Minibinder variants against a MarR family regulator

The target is a MarR family DNA-binding transcriptional regulator from Paraburkholderia.

Target sequence: MRAGMRAARQRVDAKDQVKEPAKEPVKDPAKGQMKDRAKNASDTADGRLSDAAQDAAAATRGVSYFLTFKLDLIKSEMISRANAAYRPVVGLDVRSLRVLRIICDTPGITATTLKELTLIEKTLLSKLVADLIERKLVRRSIHPDDARHFQLWSTAAGKRIRTASDELGQVLETEMLSILSADEREELNRIVDKLVDVFRRSGKSRGD

Starting binder sequence: SVIKEELERQLIRFARVLREALGNKNDEAFEEAVAEIKRSLSGPDFNLTDIVAKVIAILRERQ

Predicted starting complex, target first:
């Protein structure tokens, strides 16, 4: 069953004449079908959506009428393939490489600013940074005027790994989007850039 | 095709940057990696993951 959006079914009234003809007490095949569905629902969990509602929700989500669901599927698959390619090169995944890239671009960045830019939870971010330090791709220093703050710096090896991962990333993106024509890729990029410009966070982080 | 030509250029650039990251000064290894890229892309079907793995292996093993 191909999942897809059937949003029109959210109307709750007029079409109820659709009818529980399946609901006639016993001999009606549609009624037996309804009873089977009701039994399954009660067996699964009271207080949850009915089987029919669950089927409609799954089909709606699977057909992906909402752009955010489509983008989540695309992003998730692209990240999965990227991780498979990066690990043999550097032993890092996309998330660790994103952290490394930001440190390369912002020498002396603090952990607070890094958290704001990555939106990674603090405990996980600390682990990722510690791993980059252990691999000698990043180093840290204590702020000269405030021992409560660490500054993070990329090493020469970190910069070289970042550059190699950028080039590999371009290869991966070209291959992953090869189902699109050149015109389609150009138009996709133009449309996405337009959306990014509208949704871009402004000013709050001192964007200078 | 246009896609294969673009991938070839990108893979050769990747190989060049990767050799620098590895400290590989062996020009014959780099030429072998480039030849492998071209050979792998010339077929009707190719697997990008396999091409990348071969480039890495060549540059790591032949220093």

All structures and binding effects here are computed, and only experiments could confirm them.

1. What do L48F and R60K, both in helix 3, do to the starting binder? Prediction: The candidate scores level with the starting design, which remains the parent. Phe48 rests against the target's Val171, Leu172 and Glu175, just as Leu48 does. Arg60 hydrogen-bonds to the target backbone at Pro88 and Val89, while Lys60 keeps only the bond to Pro88. Preserving a hydrophobic residue and a basic one appears to be enough here.

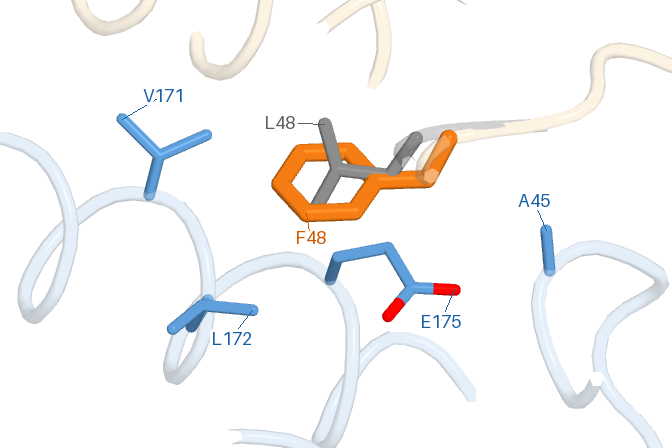
L48F is shown with the old side chain in gray, the new one in orange, and target residues Ala45, Val171, Leu172 and Glu175 in blue. These views use one predicted model apiece and draw its polar contacts as dashes; the text follows the consensus of the predictions, so the two can differ.

2. How does the binder fare with E20Y and A21Q in helix 1? Prediction: It comes out behind the parent. Before the mutations, Ala21 sits against the target's Arg160 and Glu20 only grazes it. Afterward, the binder cannot be placed reliably. Added bulk near Arg160 may be responsible, but the effects of the two mutations cannot be separated.

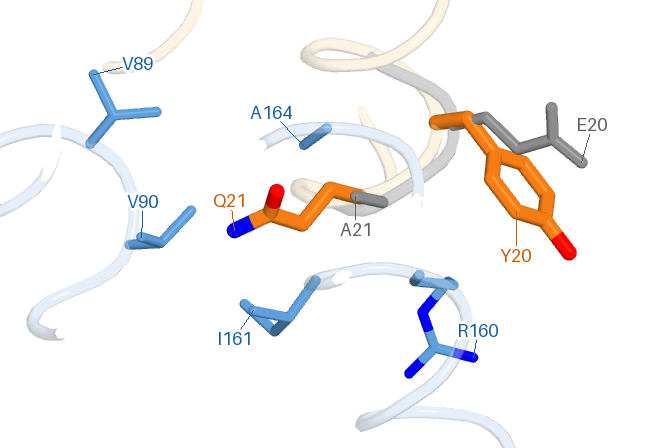
E20Y and A21Q appear with target residues Val89, Val90, Arg160, Ile161 and Ala164.

3. What if helix 1 takes two histidines, L7H and R13H? Prediction: The modelled interface deteriorates sharply. The parent's Leu7 lies against target residues Thr174 and Glu175, while its Arg13 forms a salt bridge with Glu167 and a hydrogen bond with Gln170. The candidate has no dependable bound structure. Histidine is more polar than leucine and, unlike arginine, mostly uncharged, so it could be a poor substitute at either position.

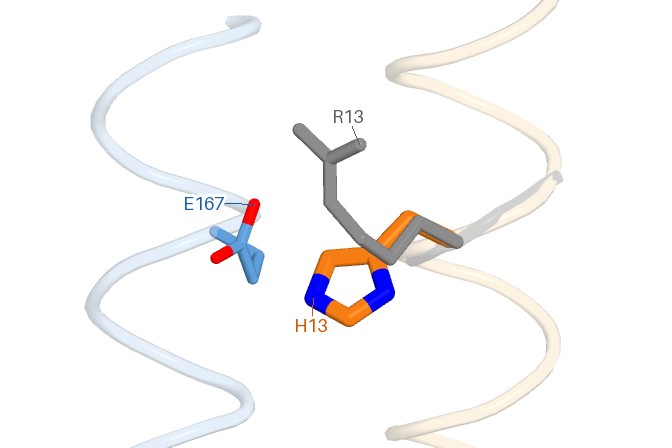
R13H is drawn with the target's Glu167, the old binder superimposed on the new pose.

4. What follows from I56V in helix 3? Prediction: The modelled interface improves, and this candidate becomes the parent. Ile56 touches the target's Pro88 and Val89. Val56, one carbon smaller, keeps the contact with Val89, and the binder's Ala53 now meets Pro88. The smaller side chain may let helix 3 settle more comfortably against this nonpolar patch.

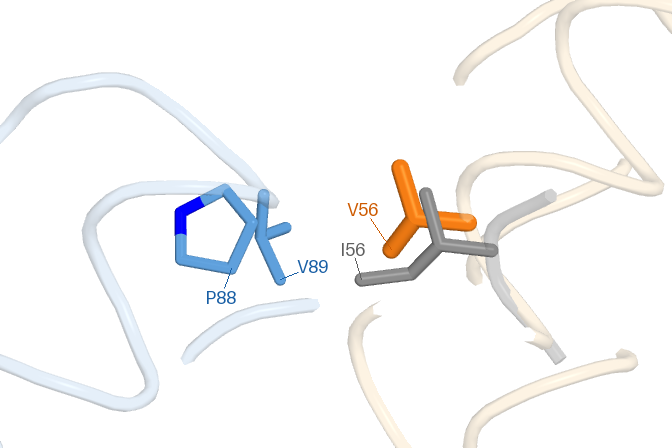
I56V is shown with target residues Pro88 and Val89.

5. How do L48V and V52I act together in helix 3? Prediction: The pair is expected to boost binding, and both mutations are carried forward. Val48 retains the target's Glu175 but gives up the leucine's contacts with Val171 and Leu172. Ile52, like Val52, leans on the target's Leu168. Elsewhere, binder residues Leu7 and Ala53 lose touch with Glu175 and Pro88, respectively. These losses do not explain the gain. Shifting hydrophobic bulk from position 48 to 52 might improve the fit, but neither mutation can be credited alone.

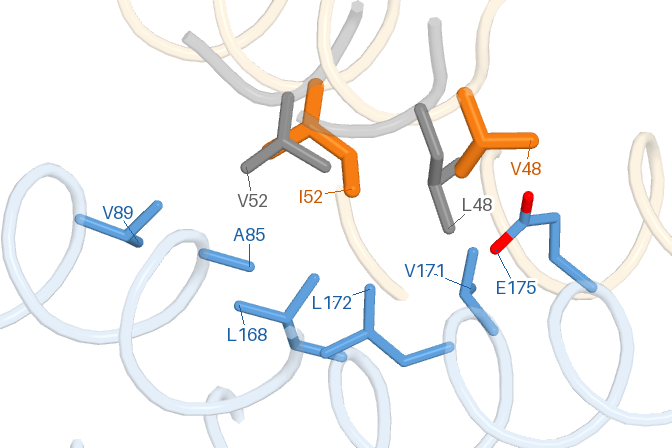
L48V and V52I appear with target residues Ala85, Val89, Leu168, Val171, Leu172 and Glu175.

6. What does an aromatic ring, introduced by I52F, do in helix 3? Prediction: The candidate scores below the parent. Phe52 reaches beyond the target's Leu168 to Ala85, Val171 and Leu172, and the binder's Val48 picks up Val171. However, the binder's Arg60 loses its hydrogen bond to the Pro88 backbone. The ring may nudge the helix out of position, which would explain why broader contact brings no benefit.

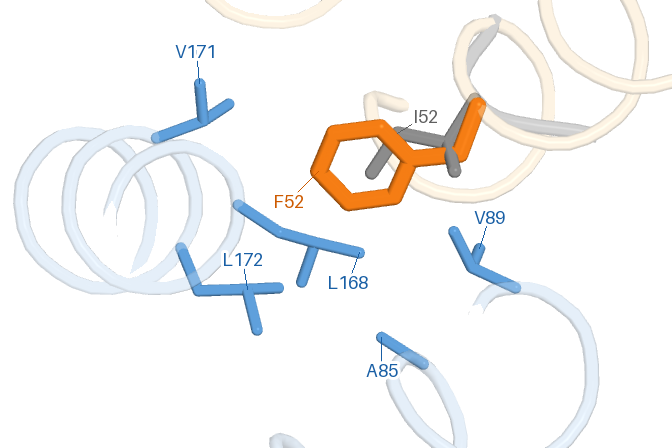
I52F is shown with target residues Ala85, Val89, Leu168, Val171 and Leu172.

7. What is the effect of R13F in helix 1? Prediction: The candidate falls far behind the parent. Phe13 still touches the target's Glu167, but the arginine's salt bridge is gone. Leaving that carboxylate beside a nonpolar ring, without its positive partner, is the likely cost.

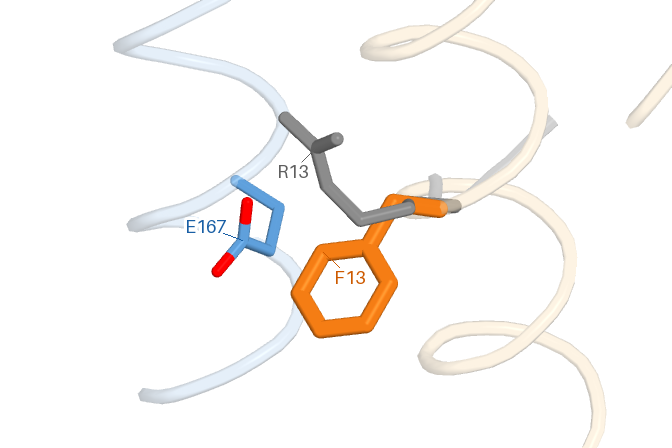
R13F appears with the target's Glu167.

8. What happens with V17A in helix 1? Prediction: This candidate scores above the parent and takes its place. Val17 contacts the target's Thr163, Ala164 and Glu167, whereas Ala17 keeps just Thr163 and Ala164. Near the start of the same helix, the binder's Ile3 gains a contact with the target's Thr174. A lone methyl group may allow helix 1 to lie more snugly along the target.

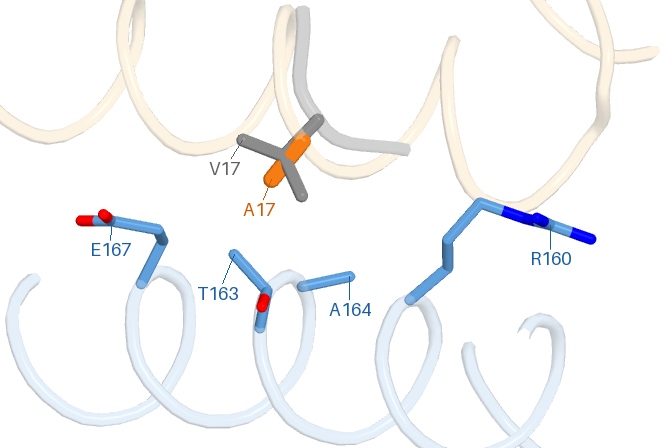
V17A is drawn with target residues Arg160, Thr163, Ala164 and Glu167.

9. What about I3T and A21Y, toward opposite ends of helix 1? Prediction: Together they are expected to diminish binding greatly. In the parent, Ile3 meets the target's Thr174 and Ser178, and Ala21 meets Arg160. The candidate's placement is too uncertain to assign new contacts. Threonine offers less nonpolar surface and tyrosine needs much more room, so either could contribute.

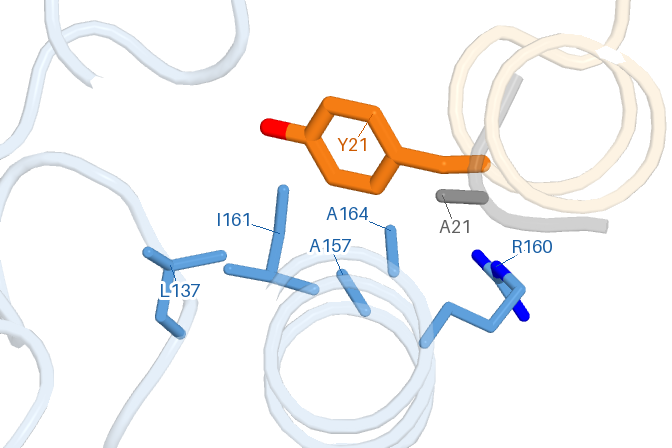
A21Y is shown with target residues Leu137, Ala157, Arg160, Ile161 and Ala164.

10. How does R13K in helix 1 compare? Prediction: The result is about even, and the parent keeps Arg13. Lys13 stays against the target's Glu167, though without the arginine's salt bridge or its hydrogen bond to Gln170. Set beside R13F, this suggests that a positive charge near Glu167 matters more than those exact bonds.

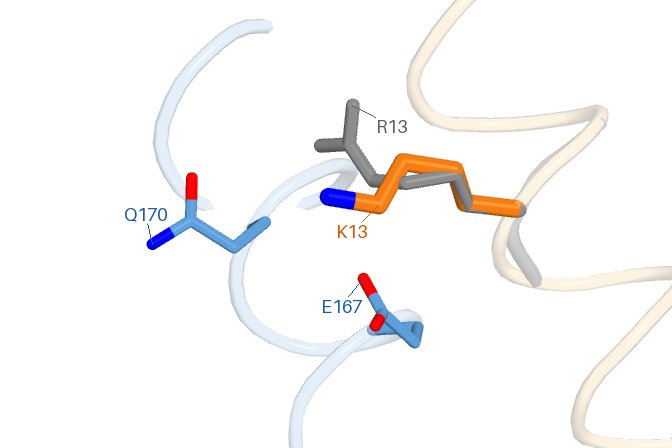
R13K appears with target residues Glu167 and Gln170.

11. Does E20D in helix 1 make a difference? Prediction: The modelled interface holds steady, and the parent is retained. Glu20 and Asp20 each make a backbone hydrogen bond with the target's Arg160. With that bond and the negative charge preserved, shortening the side chain by one carbon seems to matter little.

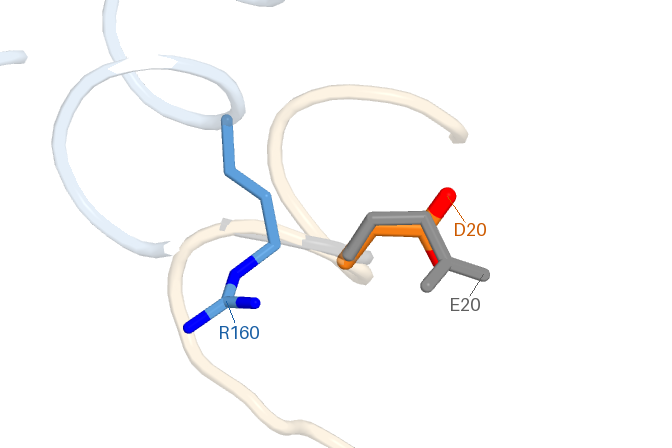
E20D is drawn with the target's Arg160.

12. Where does A17Y in helix 1 leave the binder? Prediction: It scores below the parent. Tyr17 keeps the alanine's contacts with the target's Thr163 and Ala164 and adds Glu167, but the binder's Ile3 comes away from Thr174 and Ser178. This mirrors V17A and suggests that bulk at position 17 shifts the far end of helix 1 off the target.

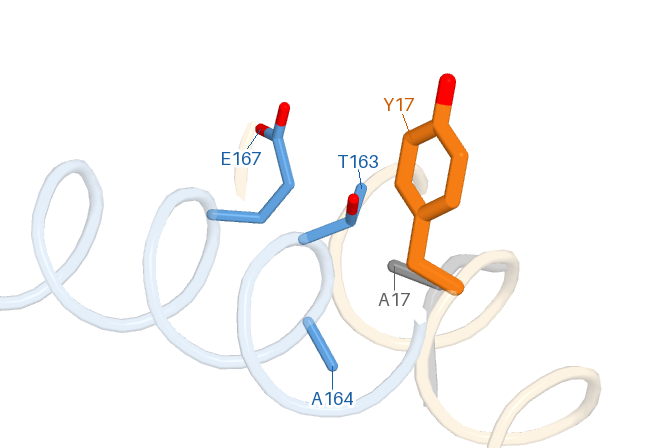
A17Y is shown with target residues Thr163, Ala164 and Glu167.

13. What comes of placing an acid in helix 3 with I52D? Prediction: The modelled interface deteriorates severely. Ile52 sits against the target's Leu168, whereas Asp52 only brushes Leu168, Val171 and Leu172. The binder's Ile3 also loses its contact with Thr174. A short, charged side chain probably fills this hydrophobic patch poorly and finds no partner to compensate for shedding water.

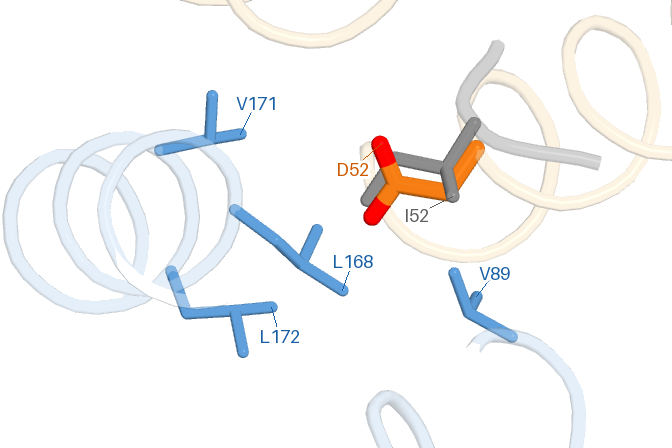
I52D appears with target residues Val89, Leu168, Val171 and Leu172.

14. How do A17M in helix 1 and V48R in helix 3 combine? Prediction: The candidate comes out far behind the parent. No reliable bound arrangement emerges to replace the one in which Ala17 meets the target's Thr163 and Ala164 and Val48 meets Glu175. Methionine may crowd position 17, as tyrosine seems to. Arginine could in principle pair with Glu175, but hydrophobic target residues lie close by, and its share of the loss is unknown.

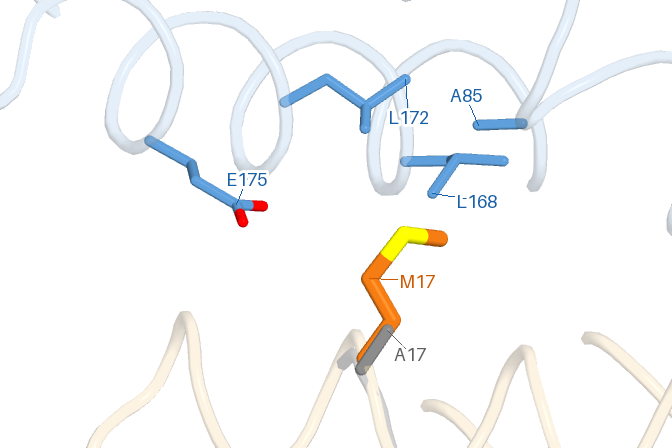
A17M is drawn with target residues Ala85, Leu168, Leu172 and Glu175, the old binder superimposed on the new pose.

15. What happens when R13F is paired with L18A in helix 1? Prediction: The combination is expected to diminish binding. Phe13 touches the target's Glu167 but lacks the arginine's salt bridge and its hydrogen bond to Gln170. Leu18 skims the target's Val89 and Ala164, Ala18 skims only Ala164, and the binder's Ile3 loses Thr174. The missing charge is again a plausible cause, although the contacts do not show why the drop is milder than with R13F alone.

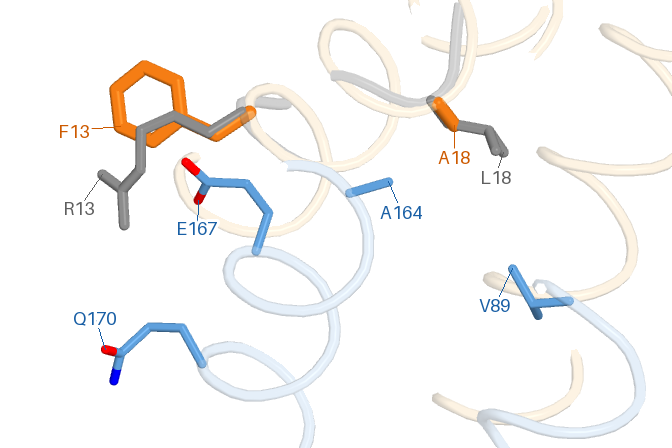
R13F and L18A appear with target residues Val89, Ala164, Glu167 and Gln170.

16. How does the binder respond to F14K in helix 1? Prediction: The candidate scores far below the parent. Phe14 nestles among the target's Val89, Glu167 and Leu168, and with Lys14 the binder's position becomes uncertain. Despite the nearby glutamate, this site appears to need a broad nonpolar surface that a charged, flexible lysine cannot supply.

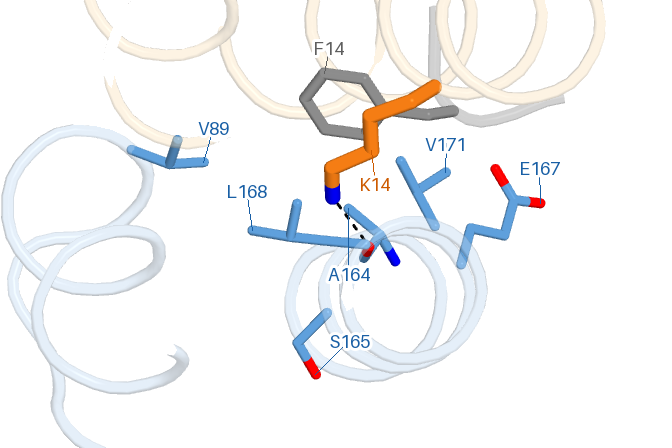
F14K is shown with target residues Val89, Ala164, Ser165, Glu167, Leu168 and Val171.

The best design overall is candidate 8, which carries V17A, L48V, V52I and I56V. It comes out far ahead of the starting binder in the prediction, and its interface is modelled with confidence.

Final binder sequence: SVIKEELERQLIRFARALREALGNKNDEAFEEAVAEIKRSLSGPDFNVTDIIAKVVAILRERQ

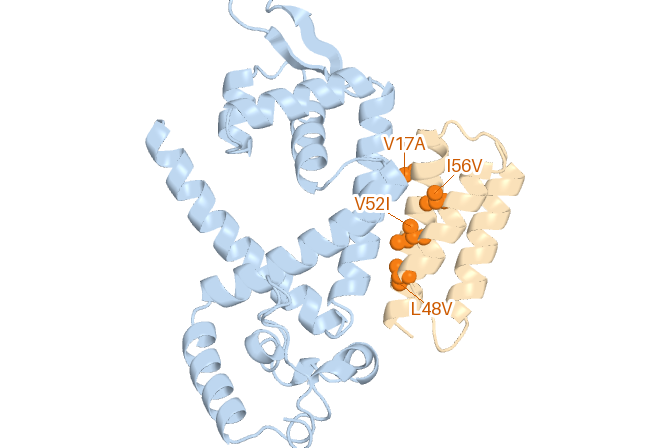
The whole final complex is shown with the target in pale blue, the binder in pale orange, and the side chains that differ from the start as orange spheres.

What does this target want from a binder? The predictions favor a hydrophobic center built from binder helices 1 and 3. Phe14 and Ile52 cover the target's Leu168, Phe14 and Val56 meet Val89, and Leu11 meets Val171. To one side, the binder's Ile3 and Leu7 rest on Thr174, and its Val48 on Glu175. Modest aliphatic side chains suit helix 3, with valine at 56 and the pairing of Val48 with Ile52. In helix 1, alanine is the best residue tried at 17, and keeping Ala21 small looks prudent, though it is only changed alongside other positions.

Around that center, the predictions favor arginine or lysine at binder position 13, facing the target's Glu167, and accept either acidic residue at 20. The final model also has polar links from the binder's Glu6 to Arg185, Gln10 to Thr174, and Arg60 to the backbone of Pro88 and Val89, none of them tested in isolation. The changes to avoid are a charge in the hydrophobic center at 14 or 52, an aromatic ring at 17 or 52, and loss of the positive charge at 13.